Mutating a nanobody against a Methanoculleus PBS lyase

The target is a PBS lyase from Methanoculleus, possibly a single domain of the full protein.

Target sequence: MPTIDEIDTMRDARDVDGLIRALADPDEFVRSQAALSLGTLADPRAEEPLARVKSEDPSASVREAAATAHRWVVGRLREIEATR

The site is a mostly helical surface that mixes acidic and hydrophobic side chains. The binder is a nanobody of 122 residues.

Starting binder sequence: QVQLVESGGGLVQAGASLRLSCAASGSLLSSGINFMGWYRQAPGKQRELVAAINASGSSTNYADSVKGRFTISRDRAKNMVYLQMNSLKPEDTAVYYCNFLAAYGGRIYRSWGQGTQVTVSS

Folding the sequences together gives this model.
Amino acid sequence: MPTIDEIDTMRDARDVDGLIRALADPDEFVRSQAALSLGTLADPRAEEPLARVKSEDPSASVREAAATAHRWVVGRLREIEATR
Amino acid sequence: QVQLVESGGGLVQAGASLRLSCAASGSLLSSGINFMGWYRQAPGKQRELVAAINASGSSTNYADSVKGRFTISRDRAKNMVYLQMNSLKPEDTAVYYCNFLAAYGGRIYRSWGQGTQVTVSS
Repeated sequence: MPTIDEIDTMRDARDVDGLIRALADPDEFVRSQAALSLGTLADPRAEEPLARVKSEDPSASVREAAATAHRWVVGRLREIEATR
Repeated sequence: QVQLVESGGGLVQAGASLRLSCAASGSLLSSGINFMGWYRQAPGKQRELVAAINASGSSTNYADSVKGRFTISRDRAKNMVYLQMNSLKPEDTAVYYCNFLAAYGGRIYRSWGQGTQVTVSS
């Protein structure tokens, strides 16, 4: 189970797969911070996992974090498409 | 930028109570998603989460070792977060750090206080 320092380390290393796994952590605080971290990285792999968490997570706080992160990912993807 | 100042630490006997306070000031306090929390670090050990609370106060989280004994709360109007520590044990001896995290504009901003020592003697 990752600590806060481990979530920050995963984000700094751009460990998208590790952060996606942390979206399933039993600790809602870990899930929220994993979601926000994925949002800042904005890697396309996070889009579907974040969409699921924003609608299905039992915690309102996690759903809010995932919704925010999902908007960042979608916005970044649209920005990339616009520059092609 | 957020500045955090902890207070309320001290030396107490096992079974006693303490209340830690953290005063937050600066920008981003009301922006986006934010969390405040308490972490602790004992000598020779990794820093660990003790308790965390979201901006509205609707979601709290505790380390298993403190559940039922510690309570986190916040006063949003005063930008304060508190940790009520009851039934203190020698194992609770550590430096306690206040932590702030804000997520805004696609970025994460994290701040730490300088820490307040809590020592619990048997």

Numbering is sequential along each chain and follows no antibody scheme. All structures and binding outcomes here are computed, and none is measured.

At the start, the binder's CDR2 loop meets target Asp27, Glu28 and Phe29, while CDR1 reaches from target Phe29 across to Glu64 and Thr68. CDR3 covers target Asp8, Arg11, Gln33, Leu36 and Thr40. In the binder's framework, Tyr39 rests on target Ile4, and Arg47 forms a salt bridge with target Asp5. Each design is compared with the parent sequence, meaning the best one so far, and a mutation is carried forward only if it improves on that sequence.

Will the target be bound less tightly after mutating asparagine 54 to tyrosine in CDR2?

Prediction: No, about equally tightly. Asn54 only grazes target Ser61, whereas the tyrosine rests against it. Binder Ser59 gains a hydrogen bond to that serine and binder Phe35 reaches target Gln33, but binder Ile33 loses target Leu36. These changes may cancel out, and the parent sequence stays.

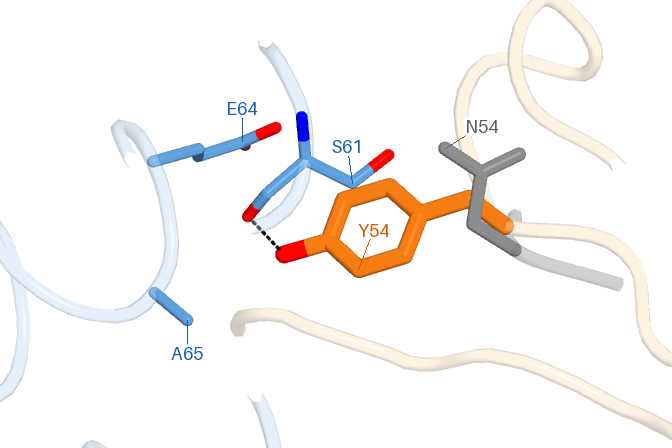
Asparagine 54 to tyrosine, with the old side chain in gray, the new one in orange, and target Ser61, Glu64 and Ala65 in blue. Each close-up shows one of several predicted models, with close polar atoms joined by dashes; a bond that most other predictions lack is treated as absent in the text.

Plainly put, does arginine 110 to aspartate in CDR3 help or harm binding?

Prediction: It harms binding severely. Arg110 forms a salt bridge with target Asp8 and a hydrogen bond with target Gln33. With aspartate, the binder cannot be placed reliably on the target. A short, negative side chain probably both loses these bonds and repels Asp8.

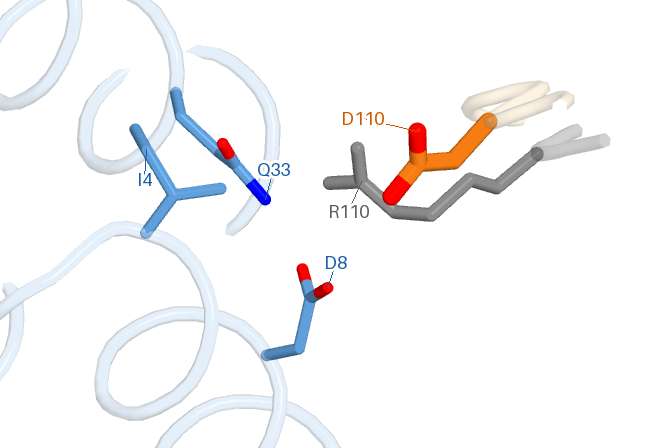
Arginine 110 to aspartate, with target Ile4, Asp8 and Gln33.

Does arginine 110 to isoleucine leave the binder's affinity intact?

Prediction: No, expected affinity drops sharply, and again no trustworthy complex emerges. Isoleucine is uncharged, so repulsion cannot be the whole explanation at this position. Losing the arginine's bonds to target Asp8 and Gln33 seems damaging enough.

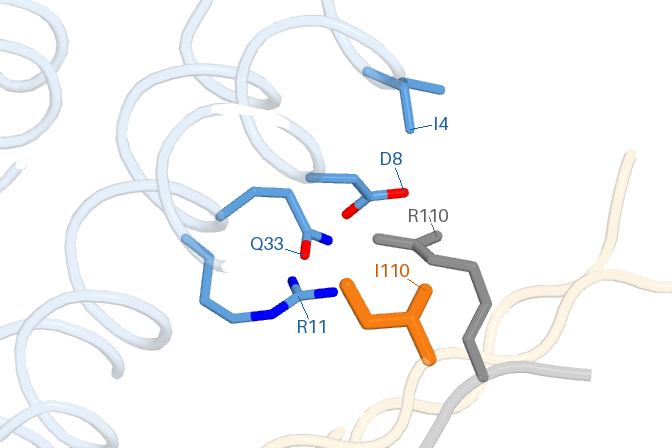
Arginine 110 to isoleucine, with target Ile4, Asp8, Arg11 and Gln33.

Is leucine 101 to phenylalanine in CDR3 a gain or a loss for binding?

Prediction: Seemingly a gain. Leu101 hardly reaches target Gln33 and Leu36, while the larger ring lies against both, and binder Phe35 also picks up Gln33. The ring probably fills space that leucine leaves open. Phe101 joins the parent sequence.

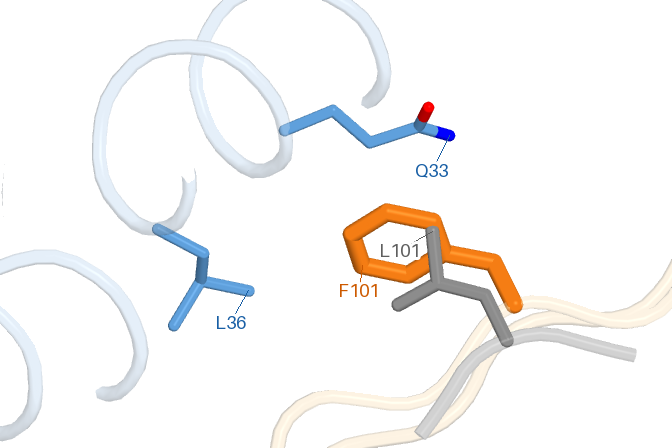
Leucine 101 to phenylalanine, with target Gln33 and Leu36.

What does glycine 106 to leucine in CDR3 do to binding?

Prediction: Nothing notable; modelled binding holds steady. Gly106 skims target Thr40 and Trp72, and leucine makes fuller contact with the tryptophan. That contact brings no clear benefit, perhaps because the loop gives up glycine's backbone freedom in exchange. Glycine stays.

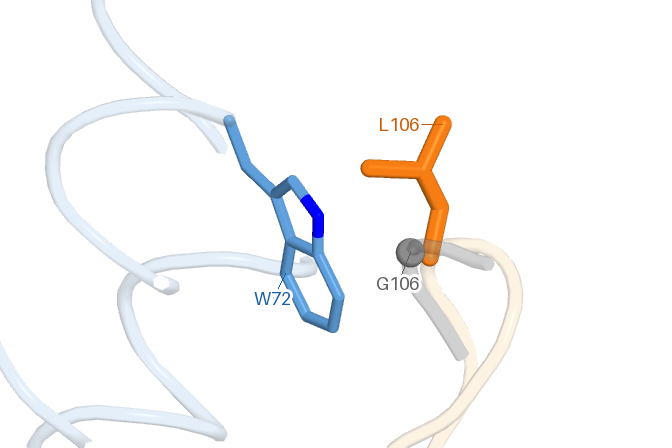
Glycine 106 to leucine, with target Trp72.

Will the target be bound less tightly after mutating phenylalanine 35 to alanine in CDR1?

Prediction: Yes, less tightly. The ring lies across target Phe29, Ser32 and Gln33, while alanine keeps only a faint touch on Phe29. Removing it likely leaves a hollow in the middle of the interface.

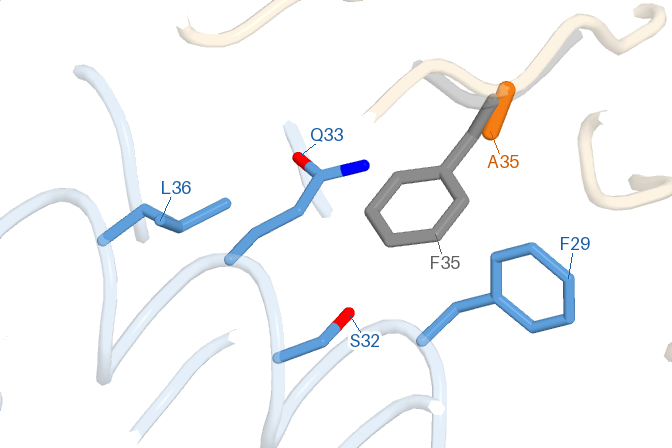
Phenylalanine 35 to alanine, with target Phe29, Ser32, Gln33 and Leu36.

Does isoleucine 108 to valine in CDR3 help or harm binding?

Prediction: It helps greatly. Valine keeps the isoleucine's contacts with target Arg11 and Leu36 but gives up Thr40. The backbone of binder Gly106 now hydrogen bonds to that threonine, and binder Ala103 reaches target Trp72, although binder Ile33 loses target Ala65. A slightly smaller side chain may let the loop settle closer. Val108 joins the parent sequence.

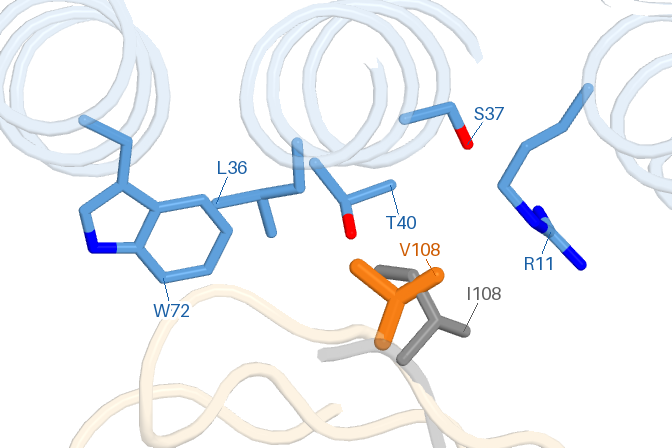
Isoleucine 108 to valine, with target Arg11, Leu36, Ser37, Thr40 and Trp72.

Does isoleucine 33 to proline in CDR1 leave affinity intact?

Prediction: No, computed affinity drops. Ile33 leans on target Glu64 and Thr68, whereas proline meets target Leu36 instead. A new contact between binder Asn54 and target Phe29 does not compensate. Proline probably lacks the reach to cover the same patch, and it may also constrain the loop.

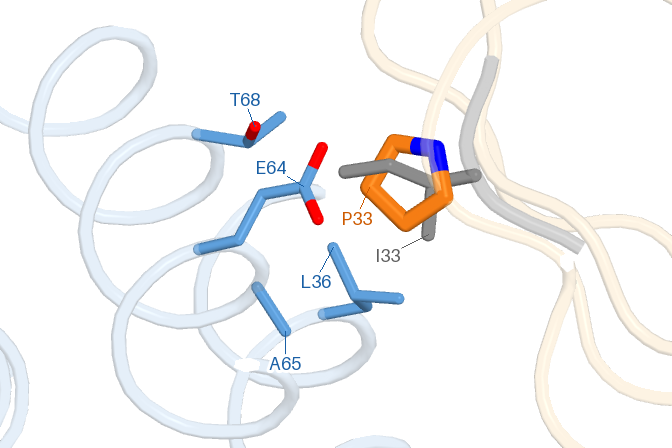
Isoleucine 33 to proline, with target Leu36, Glu64, Ala65 and Thr68.

Would you judge phenylalanine 35 to leucine a gain or a loss for binding?

Prediction: Seemingly a large loss. Leucine still contacts target Phe29 and Gln33 but loses Ser32. That modest change does not fully explain so large a drop. Taken with the alanine result, it suggests that this position needs a flat aromatic ring and that hydrophobicity alone is insufficient.

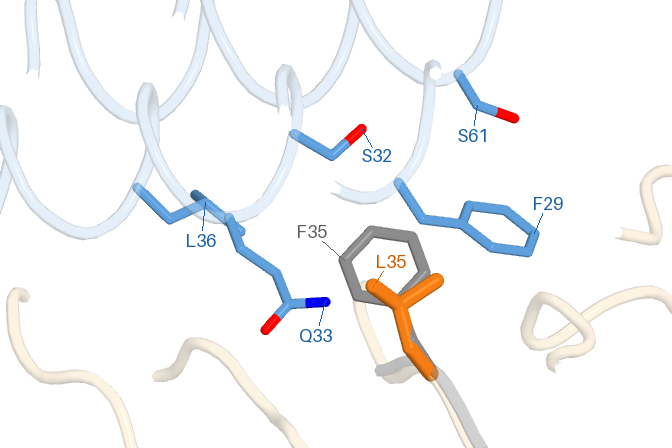
Phenylalanine 35 to leucine, with target Phe29, Ser32, Gln33, Leu36 and Ser61.

What does phenylalanine 35 to tyrosine do to binding?

Prediction: It strengthens binding. Tyrosine keeps the ring's contacts with target Phe29, Ser32 and Gln33, adds Leu36, and forms a hydrogen bond with Ser32. Binder Asn54 also comes to rest on target Phe29. The likely advantage is a preserved aromatic shape with a hydroxyl that suits the nearby serine. Tyr35 joins the parent sequence.

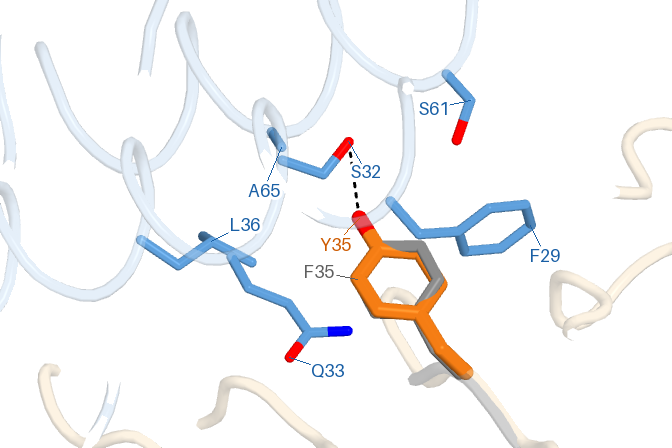
Phenylalanine 35 to tyrosine, with target Phe29, Ser32, Gln33, Leu36, Ser61 and Ala65.

Will the target be bound less tightly after mutating isoleucine 33 to histidine?

Prediction: Yes, less tightly. In the current parent sequence, Ile33 contacts target Leu36, Glu64 and Thr68. Histidine keeps these and hydrogen bonds to Thr68, while binder Val108 gains target Thr40. However, binder Tyr35 loses its hydrogen bond to target Ser32. The polar ring may disturb its neighbor and suit this patch less well than an aliphatic side chain.

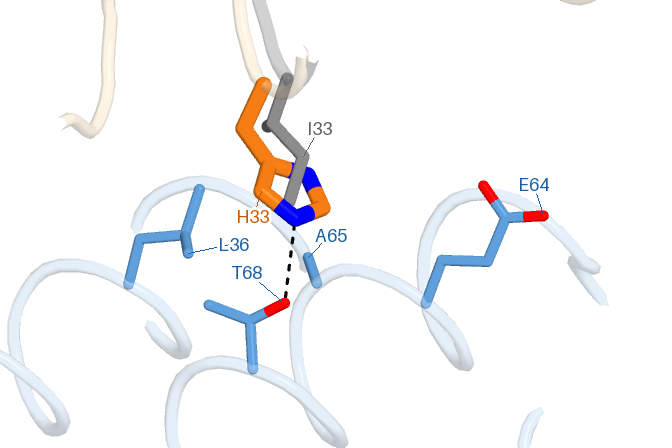
Isoleucine 33 to histidine, with target Leu36, Glu64, Ala65 and Thr68.

In plain terms, does tyrosine 104 to leucine in CDR3 help or harm binding?

Prediction: Neither, really. Both side chains merely brush target Trp72, so the position appears to contribute little to the interface. Tyr104 stays.

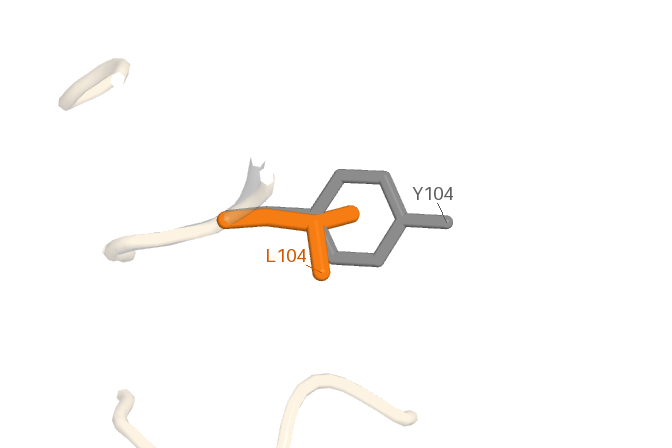
Tyrosine 104 to leucine, with no target residue near enough to be drawn.

Does asparagine 54 to tyrosine, made now in the current parent sequence, leave affinity intact?

Prediction: No, expected affinity falls steeply. Asn54 now lies against target Phe29, and tyrosine trades this for contact with target Ser61 and a hydrogen bond to target Glu64. Hydrogen bonds vanish between binder Tyr35 and target Ser32, binder Ser59 and target Glu28, and binder Gly106 and target Thr40. Binder Val108 gains contact with that threonine, but binder Arg110 comes close to the like charge of target Arg11. A mutation that is neutral in the starting sequence thus turns costly, perhaps because its bulk shifts an interface that now fits more closely.

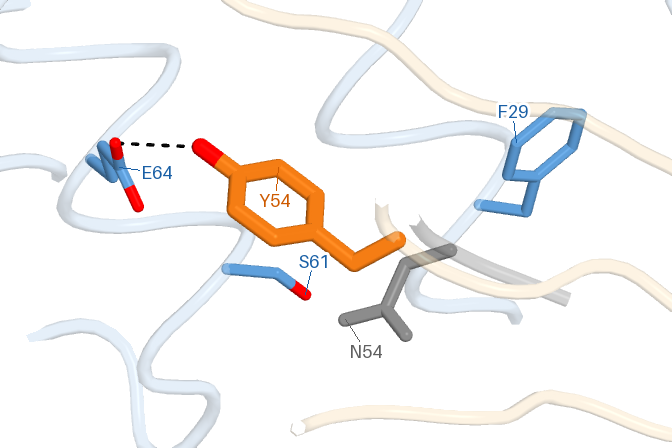
Asparagine 54 to tyrosine, with target Phe29, Ser61 and Glu64.

Is arginine 110 to phenylalanine a gain or a loss for binding, in your view?

Prediction: Seemingly a heavy loss. Arg110 now rests on target Ile4 as well as bonding to target Asp8 and Gln33, and the variant yields no dependable bound structure. A ring could in principle cover Ile4, but it cannot supply the salt bridge or the hydrogen bond.

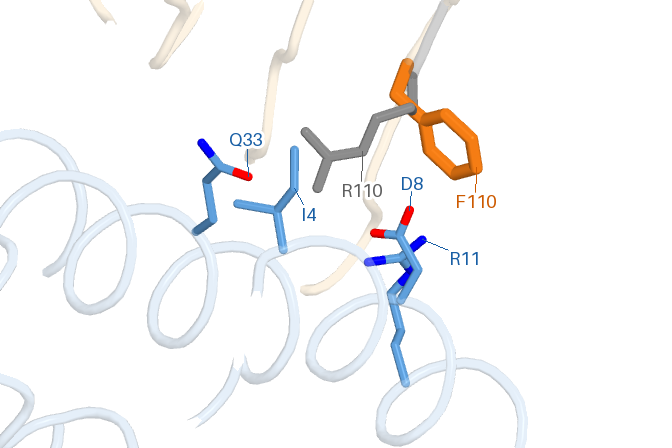
Arginine 110 to phenylalanine, overlaid on the parent sequence's pose, with target Ile4, Asp8, Arg11 and Gln33.

What does asparagine 61 to phenylalanine in CDR2 do to binding?

Prediction: It weakens binding greatly. Asn61 hydrogen bonds to target Asp27 and touches target Phe29, and phenylalanine retains only the latter contact. Binder Tyr35, Tyr39 and Asn54 also lose their packing against target Ser32, Ile4 and Phe29, respectively. The ring probably both removes a polar anchor and crowds the binder out of position.

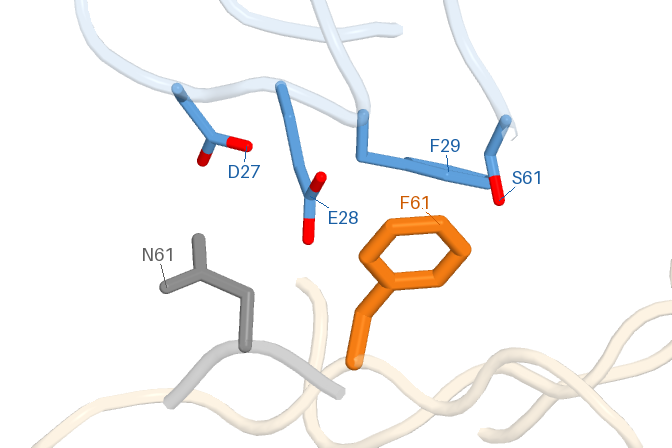
Asparagine 61 to phenylalanine, with target Asp27, Glu28, Phe29 and Ser61.

Will the target be bound less tightly after mutating threonine 60 to serine in CDR2?

Prediction: Yes, less tightly. Thr60 makes only glancing contact with target Phe29, and serine does likewise with target Glu28 and Phe29, so direct contacts explain little. Binder Asn54 does lose its hold on target Phe29, which hints that the branched threonine helps shape CDR2.

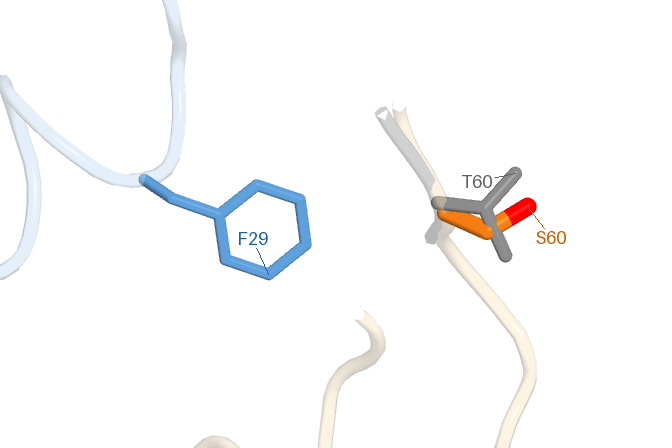
Threonine 60 to serine, with target Phe29.

Does alanine 103 to serine in CDR3 help or harm binding?

Prediction: It harms binding badly. Both side chains sit against target Leu36 and Trp72, so the contacts do not account for the difference. One possibility is that the hydroxyl must shed water in this hydrophobic spot without finding a hydrogen bond partner.

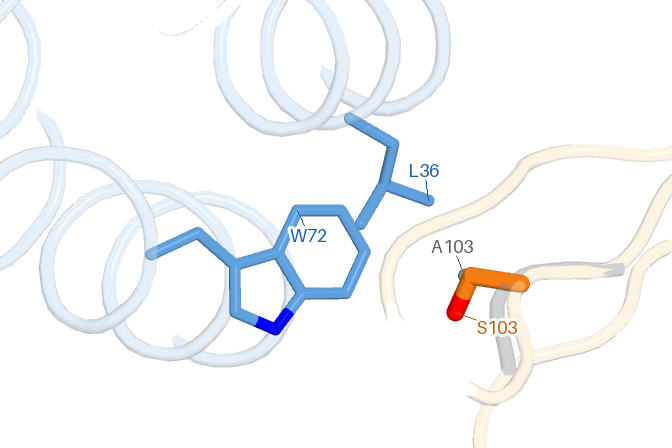
Alanine 103 to serine, with target Leu36 and Trp72.

Does tyrosine 35 to proline leave the binder's affinity intact?

Prediction: No, computed affinity drops a long way, and the binder's placement becomes uncertain. Tyr35 spans target Phe29, Ser32, Gln33 and Leu36 and hydrogen bonds to Ser32. Proline offers neither the aromatic surface nor the hydroxyl, and it may distort the backbone too.

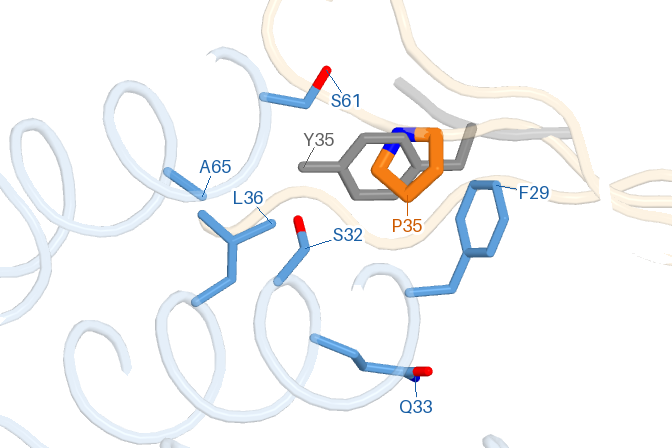
Tyrosine 35 to proline, with target Phe29, Ser32, Gln33, Leu36, Ser61 and Ala65.

Would you call arginine 110 to tryptophan a gain or a loss for binding?

Prediction: Seemingly a large loss. Arginine engages target Ile4, Asp8 and Gln33, whereas tryptophan gives no reliable arrangement of the complex. Tryptophan is large and can donate a hydrogen bond, but like the other replacements here it lacks a positive charge on a long, flexible arm, which is probably what Asp8 calls for.

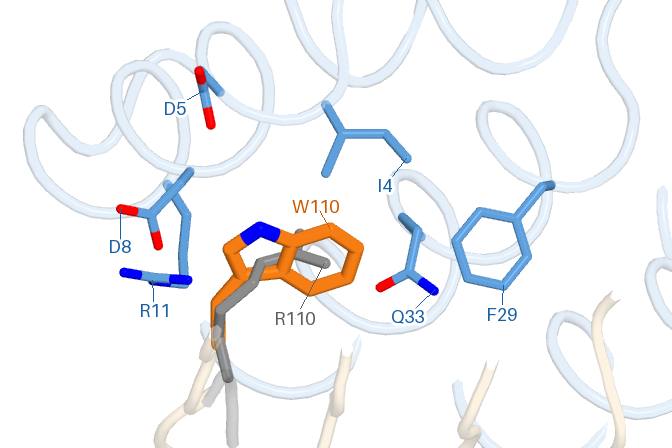
Arginine 110 to tryptophan, with target Ile4, Asp5, Asp8, Arg11, Phe29 and Gln33.

The best design overall combines leucine 101 to phenylalanine, isoleucine 108 to valine and phenylalanine 35 to tyrosine. It is predicted to bind far better than the starting sequence, and its interface is modelled with confidence.

Final binder sequence: QVQLVESGGGLVQAGASLRLSCAASGSLLSSGINYMGWYRQAPGKQRELVAAINASGSSTNYADSVKGRFTISRDRAKNMVYLQMNSLKPEDTAVYYCNFFAAYGGRVYRSWGQGTQVTVSS

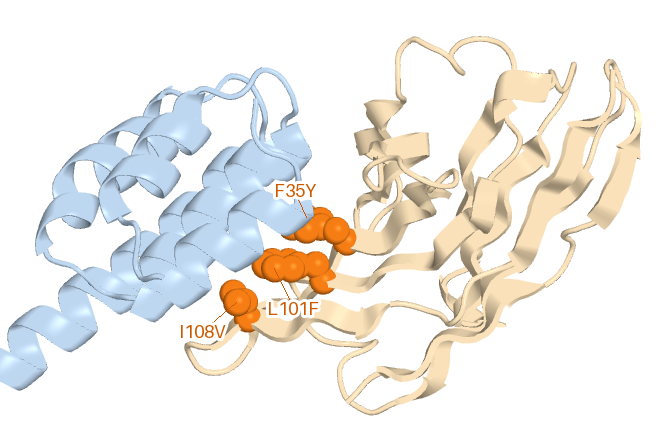
The whole final complex, with the target in pale blue, the binder in pale orange, and side chains that differ from the start as orange spheres.

Against this target, the predictions favor a binder with an aromatic center: Tyr35 over target Phe29, Ser32, Gln33 and Leu36, and Phe101 against target Gln33 and Leu36. Around it they favor polar anchors on the acidic residues, with binder Arg110 paired to target Asp8 and binder Asn61 bonded to target Asp27. Binder Arg47 and Ser59 also engage target Asp5 and Glu28, and binder Tyr39 and Trp112 cover target Ile4, though no mutation tests these positions.

Near target Leu36, the predictions favor nonpolar side chains of closely matched size, namely binder Ile33, Ala103 and Val108. In CDR2 they favor keeping Asn54 and Thr60, while binder positions 104 and 106 each accept leucine without benefit. They argue against removing the positive charge at binder position 110 or the aromatic ring at 35, placing proline or histidine at 33, adding a hydroxyl at 103, and putting a bulky ring at 61 or, in the improved interface, at 54.